The starting design is a 74-residue minibinder that lays its second and third helices against a putative orphan protein from Pseudoalteromonas tunicata, or possibly one domain of it. All structures and effects on binding described here come from computer prediction, and none has been measured in a laboratory.

Target sequence: MDRRTLLKKIVLFDKPEEAFCELGNFARLSKEDALLVDKNILCDVLTLYLNQQITDEDLKDWAAFVECNDEINCTLIEDFIFALANNEMIGGINSNSIVLMLTLCK

Starting binder sequence: MSAKQKRGQEIKDEIQRRLDESGLDEAPVEMMTTRGNVIADNADDMSEEFIERAGEAGLGLLQLFIEHHEAANN

Folding the sequences together gives this model.
């Protein structure tokens, strides 16, 4: 298990509490080695919301975490990340807004 | 009008101008119109850096909607 794998578990909501507890055991990733969070991961996370496996608050917190973490590279999806972290600008996180975002993730 | 209010209004106007030319469906139009309104209505409560980032993200998202729409028509 390495730090990149732990970050990916956190980003995908795969037992994130356990992964957070273990992060301190590994050296931080450099900017060049940052975890890439792309449209594929975004699509998976938006699907978790639509399947009611995470809440709108979880999705907002996810976006803020991804945006603020120096070990995560979200440049390919940064406009989506901004919208989710500041979701009042899209009328809130709800089924309608997230379905629209999913149409763009293909 | 303050400098921030003016900048927020400029961003809203640019979003609206692109929307008017776009032919997008009602749902993306409503989402992007909401974004323009929020930026313009709240610009004085934002930092200048945040206003610019919000504008860039909004125009970027709008461009993705436009490209998706154009691909669906080809």

On the binder's second helix, Ala27, Pro28 and Met31 gather around the target's Leu100, while Arg35 and Val38 meet its Met89. On the third helix, Phe50, Arg53, Ala54 and Ala57 surround the target's Phe82, and Leu61, Leu64, Phe65 and His68 cover a patch that includes its Phe80 and Leu104. Each round makes one mutation in the baseline, the best binder so far.

Does mutating Leu64 to Arg make the binder less sticky toward the target? No, it is predicted to become much stickier. Leu64, on the third helix, rests against the target's Phe80 and Leu104. Arginine keeps both contacts and adds a salt bridge to the target's Asp79 and a hydrogen bond to the backbone of its Leu76. These polar links probably outweigh the nearby like charge of the target's Lys39. Arg64 enters the baseline.

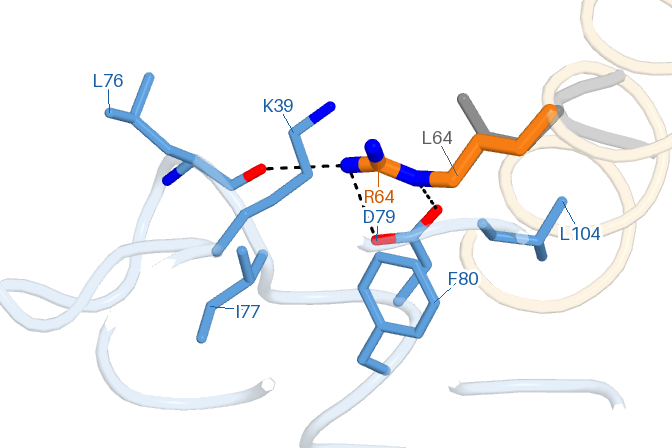
Leu64 to Arg, with the old side chain in gray, the new one in orange and target residues, including Lys39, Leu76, Asp79, Phe80 and Leu104, in blue. In every panel, a dashed line is a polar contact in that particular model; a bond that most other predictions lack is treated as absent in the text.

Is Gly60 to Ala tolerated without loss of affinity? Yes, and predicted affinity even improves. Glycine, one turn before Arg64, only grazes the target's Asp79, whereas alanine's methyl group settles against it. Alanine also favors helices more than glycine does, so both a closer fit and a steadier helix may contribute. Ala60 is carried forward.

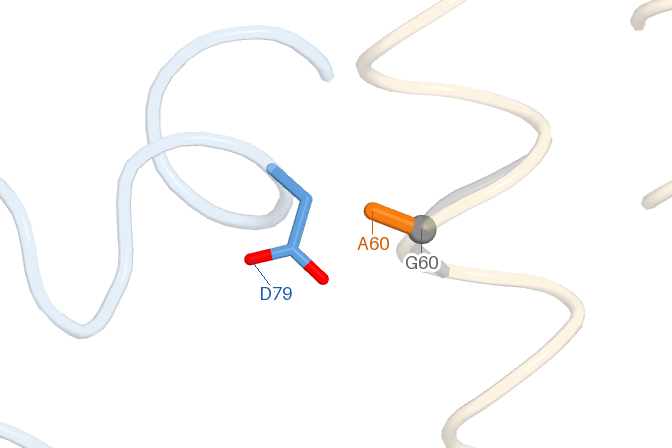
Gly60 to Ala beside the target's Asp79.

Suppose someone claims that Asp44 to Glu makes a better binder than the baseline. Would you agree? You should disagree, as it is predicted to bind far worse. Asp44, on the second helix, has no lasting contact with the target, and with glutamate the binder cannot be placed reliably. The contacts do not explain why so conservative a mutation costs so much, and Asp44 stays.

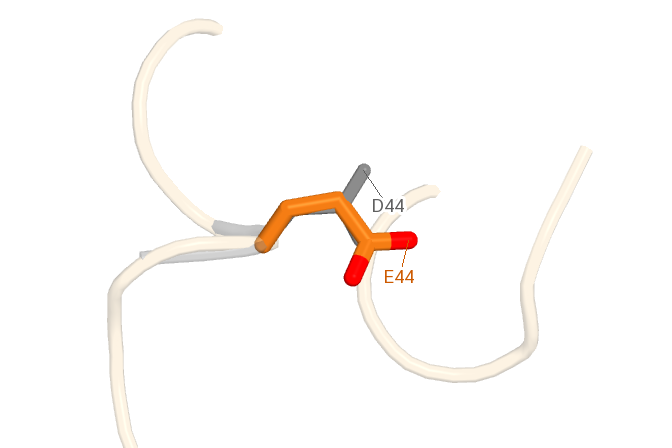
Asp44 to Glu, laid onto the earlier design's pose, with no target residue close enough to be drawn.

How would Thr34 to His change the binder's engagement with the target? It greatly weakens the modelled engagement. Threonine, on the second helix, just brushes the target's stretch from Glu88 to Gly91. Histidine presses against Met89 and Ile90 there and hydrogen-bonds to the backbone of Glu88. Despite those additions it is dropped, perhaps because its ring crowds a spot better suited to a small side chain.

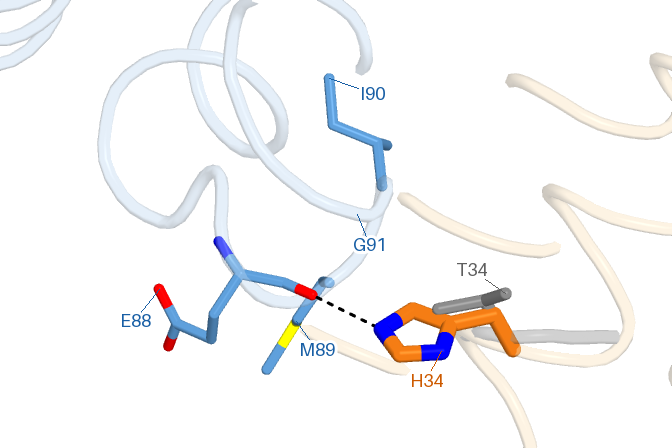
Thr34 to His near the target's Glu88, Met89, Ile90 and Gly91.

Is there any binding penalty from Ala27 to Phe? Yes, a large one is predicted. Alanine sits against the target's Leu100, which the binder's Pro28 and Met31 also touch. Phenylalanine leaves the binding arrangement uncertain, so its contacts cannot be read. A bulky ring plausibly lacks room where a methyl group fits, and the baseline keeps Ala27.

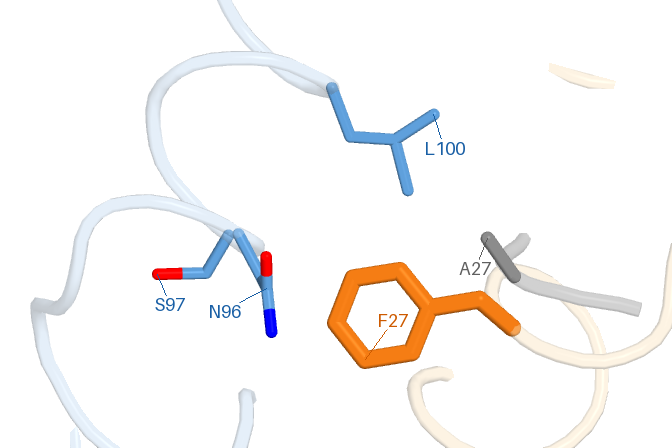
Ala27 to Phe near the target's Asn96, Ser97 and Leu100.

With Phe50 mutated to Arg, does the binder become less sticky? Yes, the prediction has it much less sticky. Phe50, on the third helix, lies against the target's Phe82, Asn86 and Met89. Arginine gives up that packing and makes only a hydrogen bond to Asn86. A flexible, charged chain seems a poor substitute for a compact ring at this largely nonpolar spot, and Phe50 is retained.

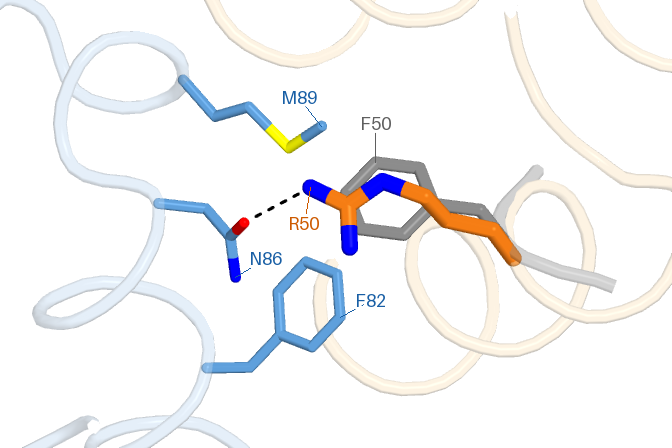
Phe50 to Arg beside the target's Phe82, Asn86 and Met89.

Can the binder take Phe65 to Trp without losing affinity? No, much of its predicted affinity is lost. Phenylalanine, on the third helix, contacts the target's Leu100 and Leu104. Tryptophan touches both and reaches Thr103 too, but the binder's Pro28 comes away from Leu100. The larger ring may be nudging the second helix out of place, and the mutation is set aside.

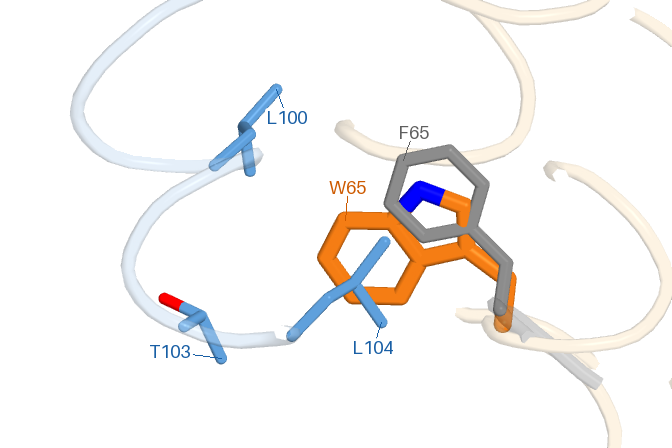
Phe65 to Trp beside the target's Leu100, Thr103 and Leu104.

Would you agree that the Phe50 to Tyr variant binds better than the baseline? The prediction disagrees, making it far worse. Tyrosine adds only a hydroxyl to the ring that meets the target's Phe82, Asn86 and Met89, yet no dependable binding arrangement emerges. The extra length, or the cost of burying that hydroxyl, could be responsible, though there are no trustworthy contacts to check. Phe50 stays.

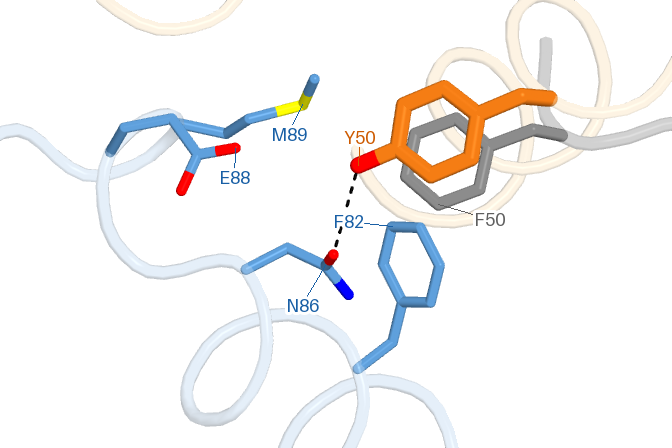
Phe50 to Tyr near the target's Phe82, Asn86, Glu88 and Met89.

What does Arg64 to Lys do to engagement with the target? It is expected to weaken engagement sharply. Lysine preserves the salt bridge to the target's Asp79 and the contact with Phe80, but loses Leu104 and the hydrogen bond to Leu76. Elsewhere, the binder's Arg35 picks up a contact with the target's Phe82. Positive charge alone appears insufficient at position 64, where arginine offers longer reach and more hydrogen-bond donors. Arg64 remains.

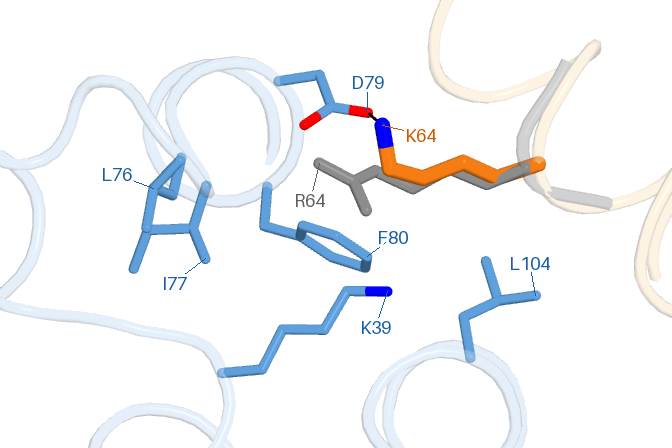
Arg64 to Lys among the target's Lys39, Leu76, Asp79, Phe80 and Leu104.

Does Phe50 to Asn carry a binding penalty? Yes, the computed penalty is heavy. Where phenylalanine spans the target's Phe82, Asn86 and Met89, asparagine holds no steady contact at all. It is probably too short and polar to cover this surface, so the baseline is unchanged.

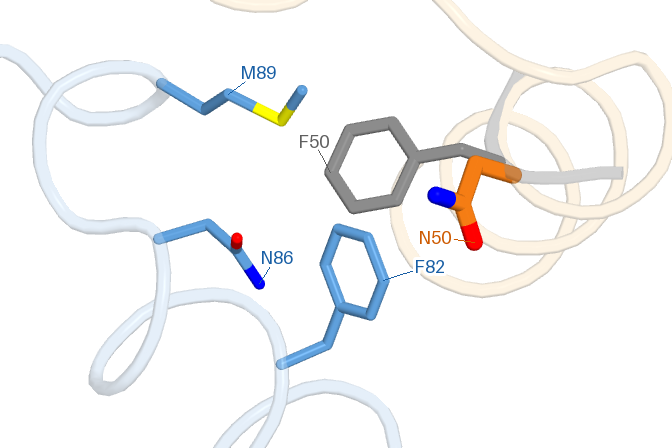
Phe50 to Asn near the target's Phe82, Asn86 and Met89.

Does mutating Arg64 back to Leu leave the binder less sticky? Yes, far less sticky in the model. Leucine still meets the target's Phe80 and Leu104, but cannot form the salt bridge to Asp79 or the hydrogen bond to Leu76. Even with Ala60 present, nonpolar contact alone seems inadequate here. Together with the lysine result, this suggests that the site rewards packing and polar bonding in one side chain, and Arg64 is kept.

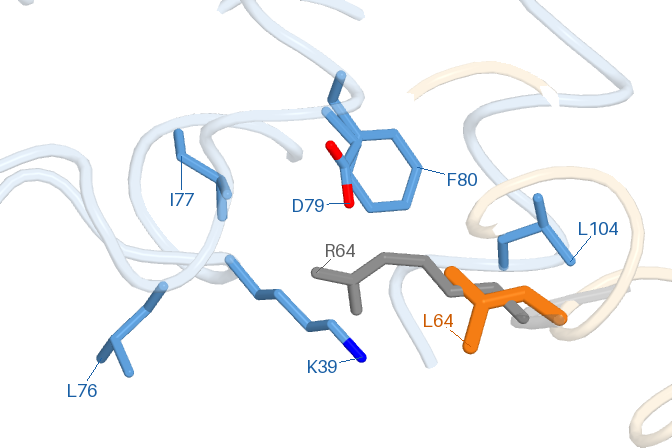
Arg64 to Leu among the target's Lys39, Leu76, Asp79, Phe80 and Leu104.

Is Phe65 to Ile tolerated with affinity intact? No, predicted affinity falls steeply. Phenylalanine bridges the target's Leu100 and Leu104, while the isoleucine variant has no convincing placement on the target. Isoleucine is also hydrophobic, but it is shorter and branches near the backbone. Since tryptophan fares badly too, size and shape probably matter here as well as hydrophobicity. Phe65 stays.

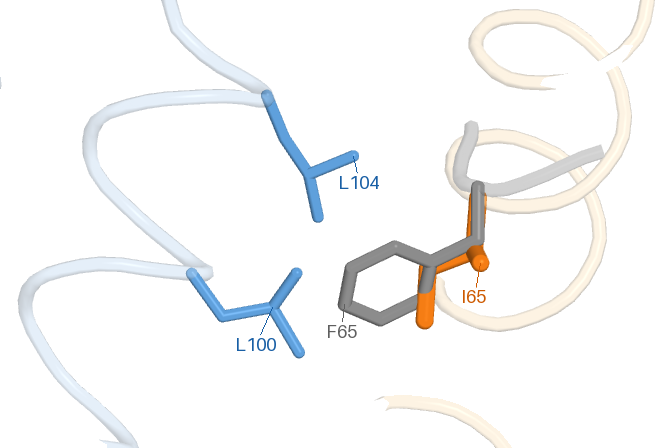
Phe65 to Ile near the target's Leu100 and Leu104.

Consider the claim that Arg35 to Phe beats the baseline: do you agree? You should, as it is predicted to bind far better. In this baseline, Arg35 on the second helix touches only the target's Met89, with which it also shares a backbone-to-backbone hydrogen bond. Phenylalanine keeps both interactions and extends to Phe82 and Ile90. An uncharged aromatic ring likely suits these nonpolar surroundings better than a charged group does. Phe35 joins the baseline.

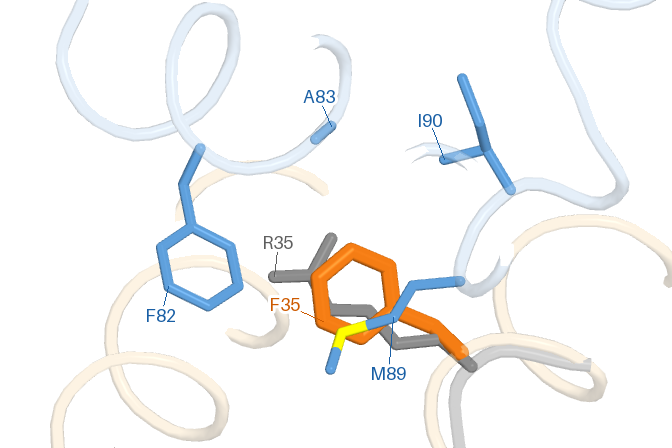
Arg35 to Phe beside the target's Phe82, Ala83, Met89 and Ile90.

How does Ala54 to Gly affect engagement with the target? It leaves the modelled engagement about the same. Alanine, on the third helix, contacts the target's Phe82 and Met89, while glycine merely skims Phe82. The methyl group may be dispensable because the binder's Phe35 and Phe50 also cover those residues. With nothing gained, Ala54 is retained.

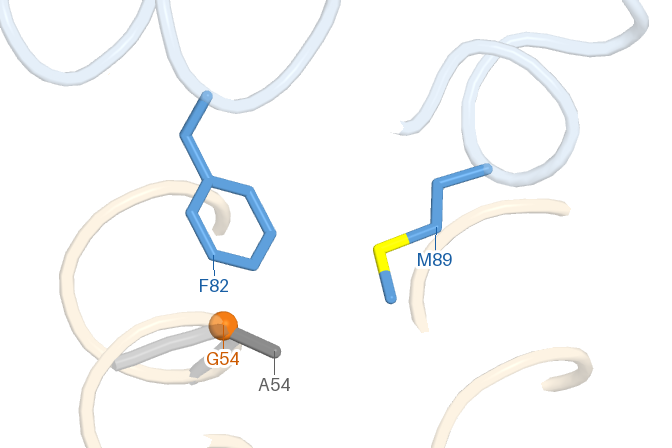
Ala54 to Gly near the target's Phe82 and Met89.

Is there a binding cost to Arg53 to Tyr? Essentially none is predicted, and no bonus either. In the current baseline, this third-helix arginine leans on the target's Phe82 and forms a salt bridge with its Glu67. Tyrosine keeps only the Phe82 contact, which suggests that the salt bridge adds little or that the ring makes up for it. Arg53 stays.

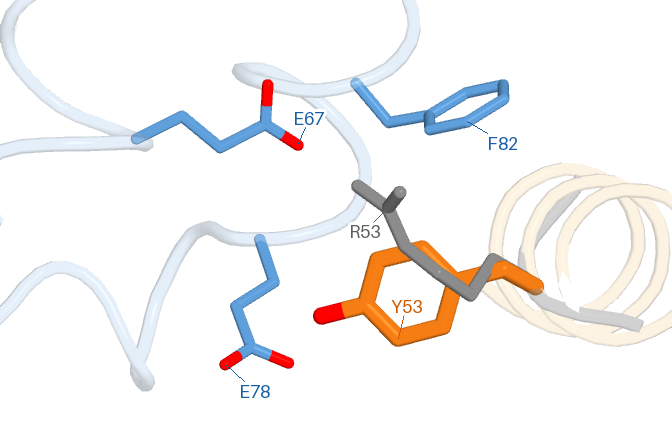
Arg53 to Tyr near the target's Glu67, Glu78 and Phe82.

Does Phe35 to Tyr make the binder less sticky? No, it is expected to be about equally sticky. Tyrosine holds on to the target's Met89, including the backbone hydrogen bond, but lets go of Phe82 and Ile90, and the binder's Ala54 loses touch with Met89. The advantage over arginine may therefore owe more to having an uncharged ring beside Met89 than to those extra contacts. The baseline keeps Phe35.

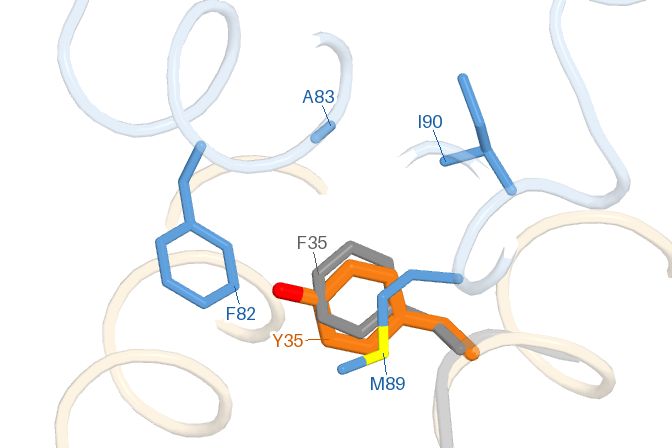
Phe35 to Tyr beside the target's Phe82, Ala83, Met89 and Ile90.

Is Phe50 to His tolerated without loss of affinity? Yes, with predicted affinity roughly unchanged. Histidine maintains the contact with the target's Phe82 while giving up Asn86 and Met89. A compact ring against Phe82 may be enough, which would set histidine apart from arginine, asparagine and the longer tyrosine. Those three were tried before Phe35 arrived, however, so that residue may also be cushioning the change. Phe50 stays.

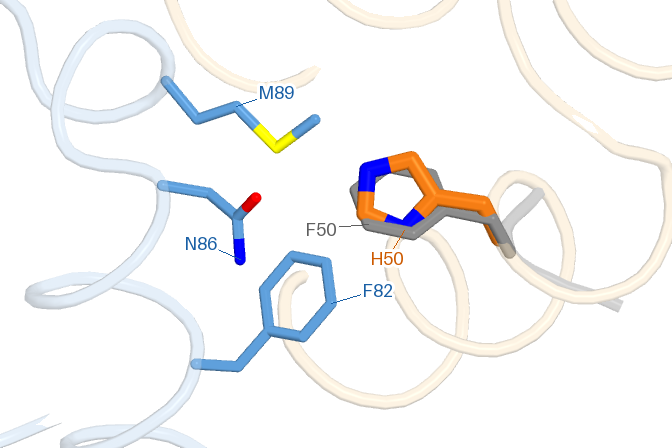
Phe50 to His beside the target's Phe82, Asn86 and Met89.

The best design overall carries Leu64 to Arg, Gly60 to Ala and Arg35 to Phe. It is predicted to bind far better than the starting design, and its interface is modelled with confidence.

Final binder sequence: MSAKQKRGQEIKDEIQRRLDESGLDEAPVEMMTTFGNVIADNADDMSEEFIERAGEAGLALLQRFIEHHEAANN

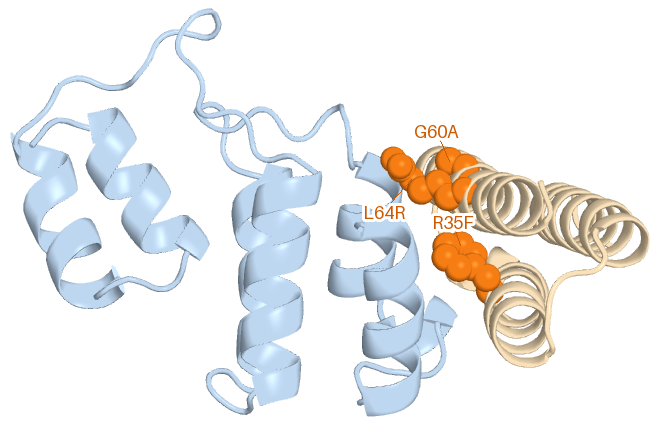
The whole final complex, with the target in pale blue, the binder in pale orange and the side chains that differ from the start as orange spheres.

For this target, the predictions favor a largely nonpolar binding face with a well-placed polar anchor. That anchor is arginine at binder position 64, which pairs with the target's Asp79, bonds to the Leu76 backbone and lies along Phe80 and Leu104, with alanine at position 60 also against Asp79. Around the target's Phe82 and Met89, they favor phenylalanine or tyrosine at binder position 35 and a compact ring at 50, either phenylalanine or, at least alongside Phe35, histidine. Against the target's Leu100 and Leu104, phenylalanine is the preferred residue at binder position 65. Positions 53 and 54 look more forgiving, accepting tyrosine and glycine respectively.

The predictions argue against bulky rings at binder positions 27 and 34, lysine or leucine at 64, tryptophan or isoleucine at 65, and arginine, asparagine or tyrosine at 50. They also favor leaving the binder's Asp44 alone, although its contacts give no reason why. Throughout, a side chain's fit to its surroundings appears to be a better guide than how much of the target it touches.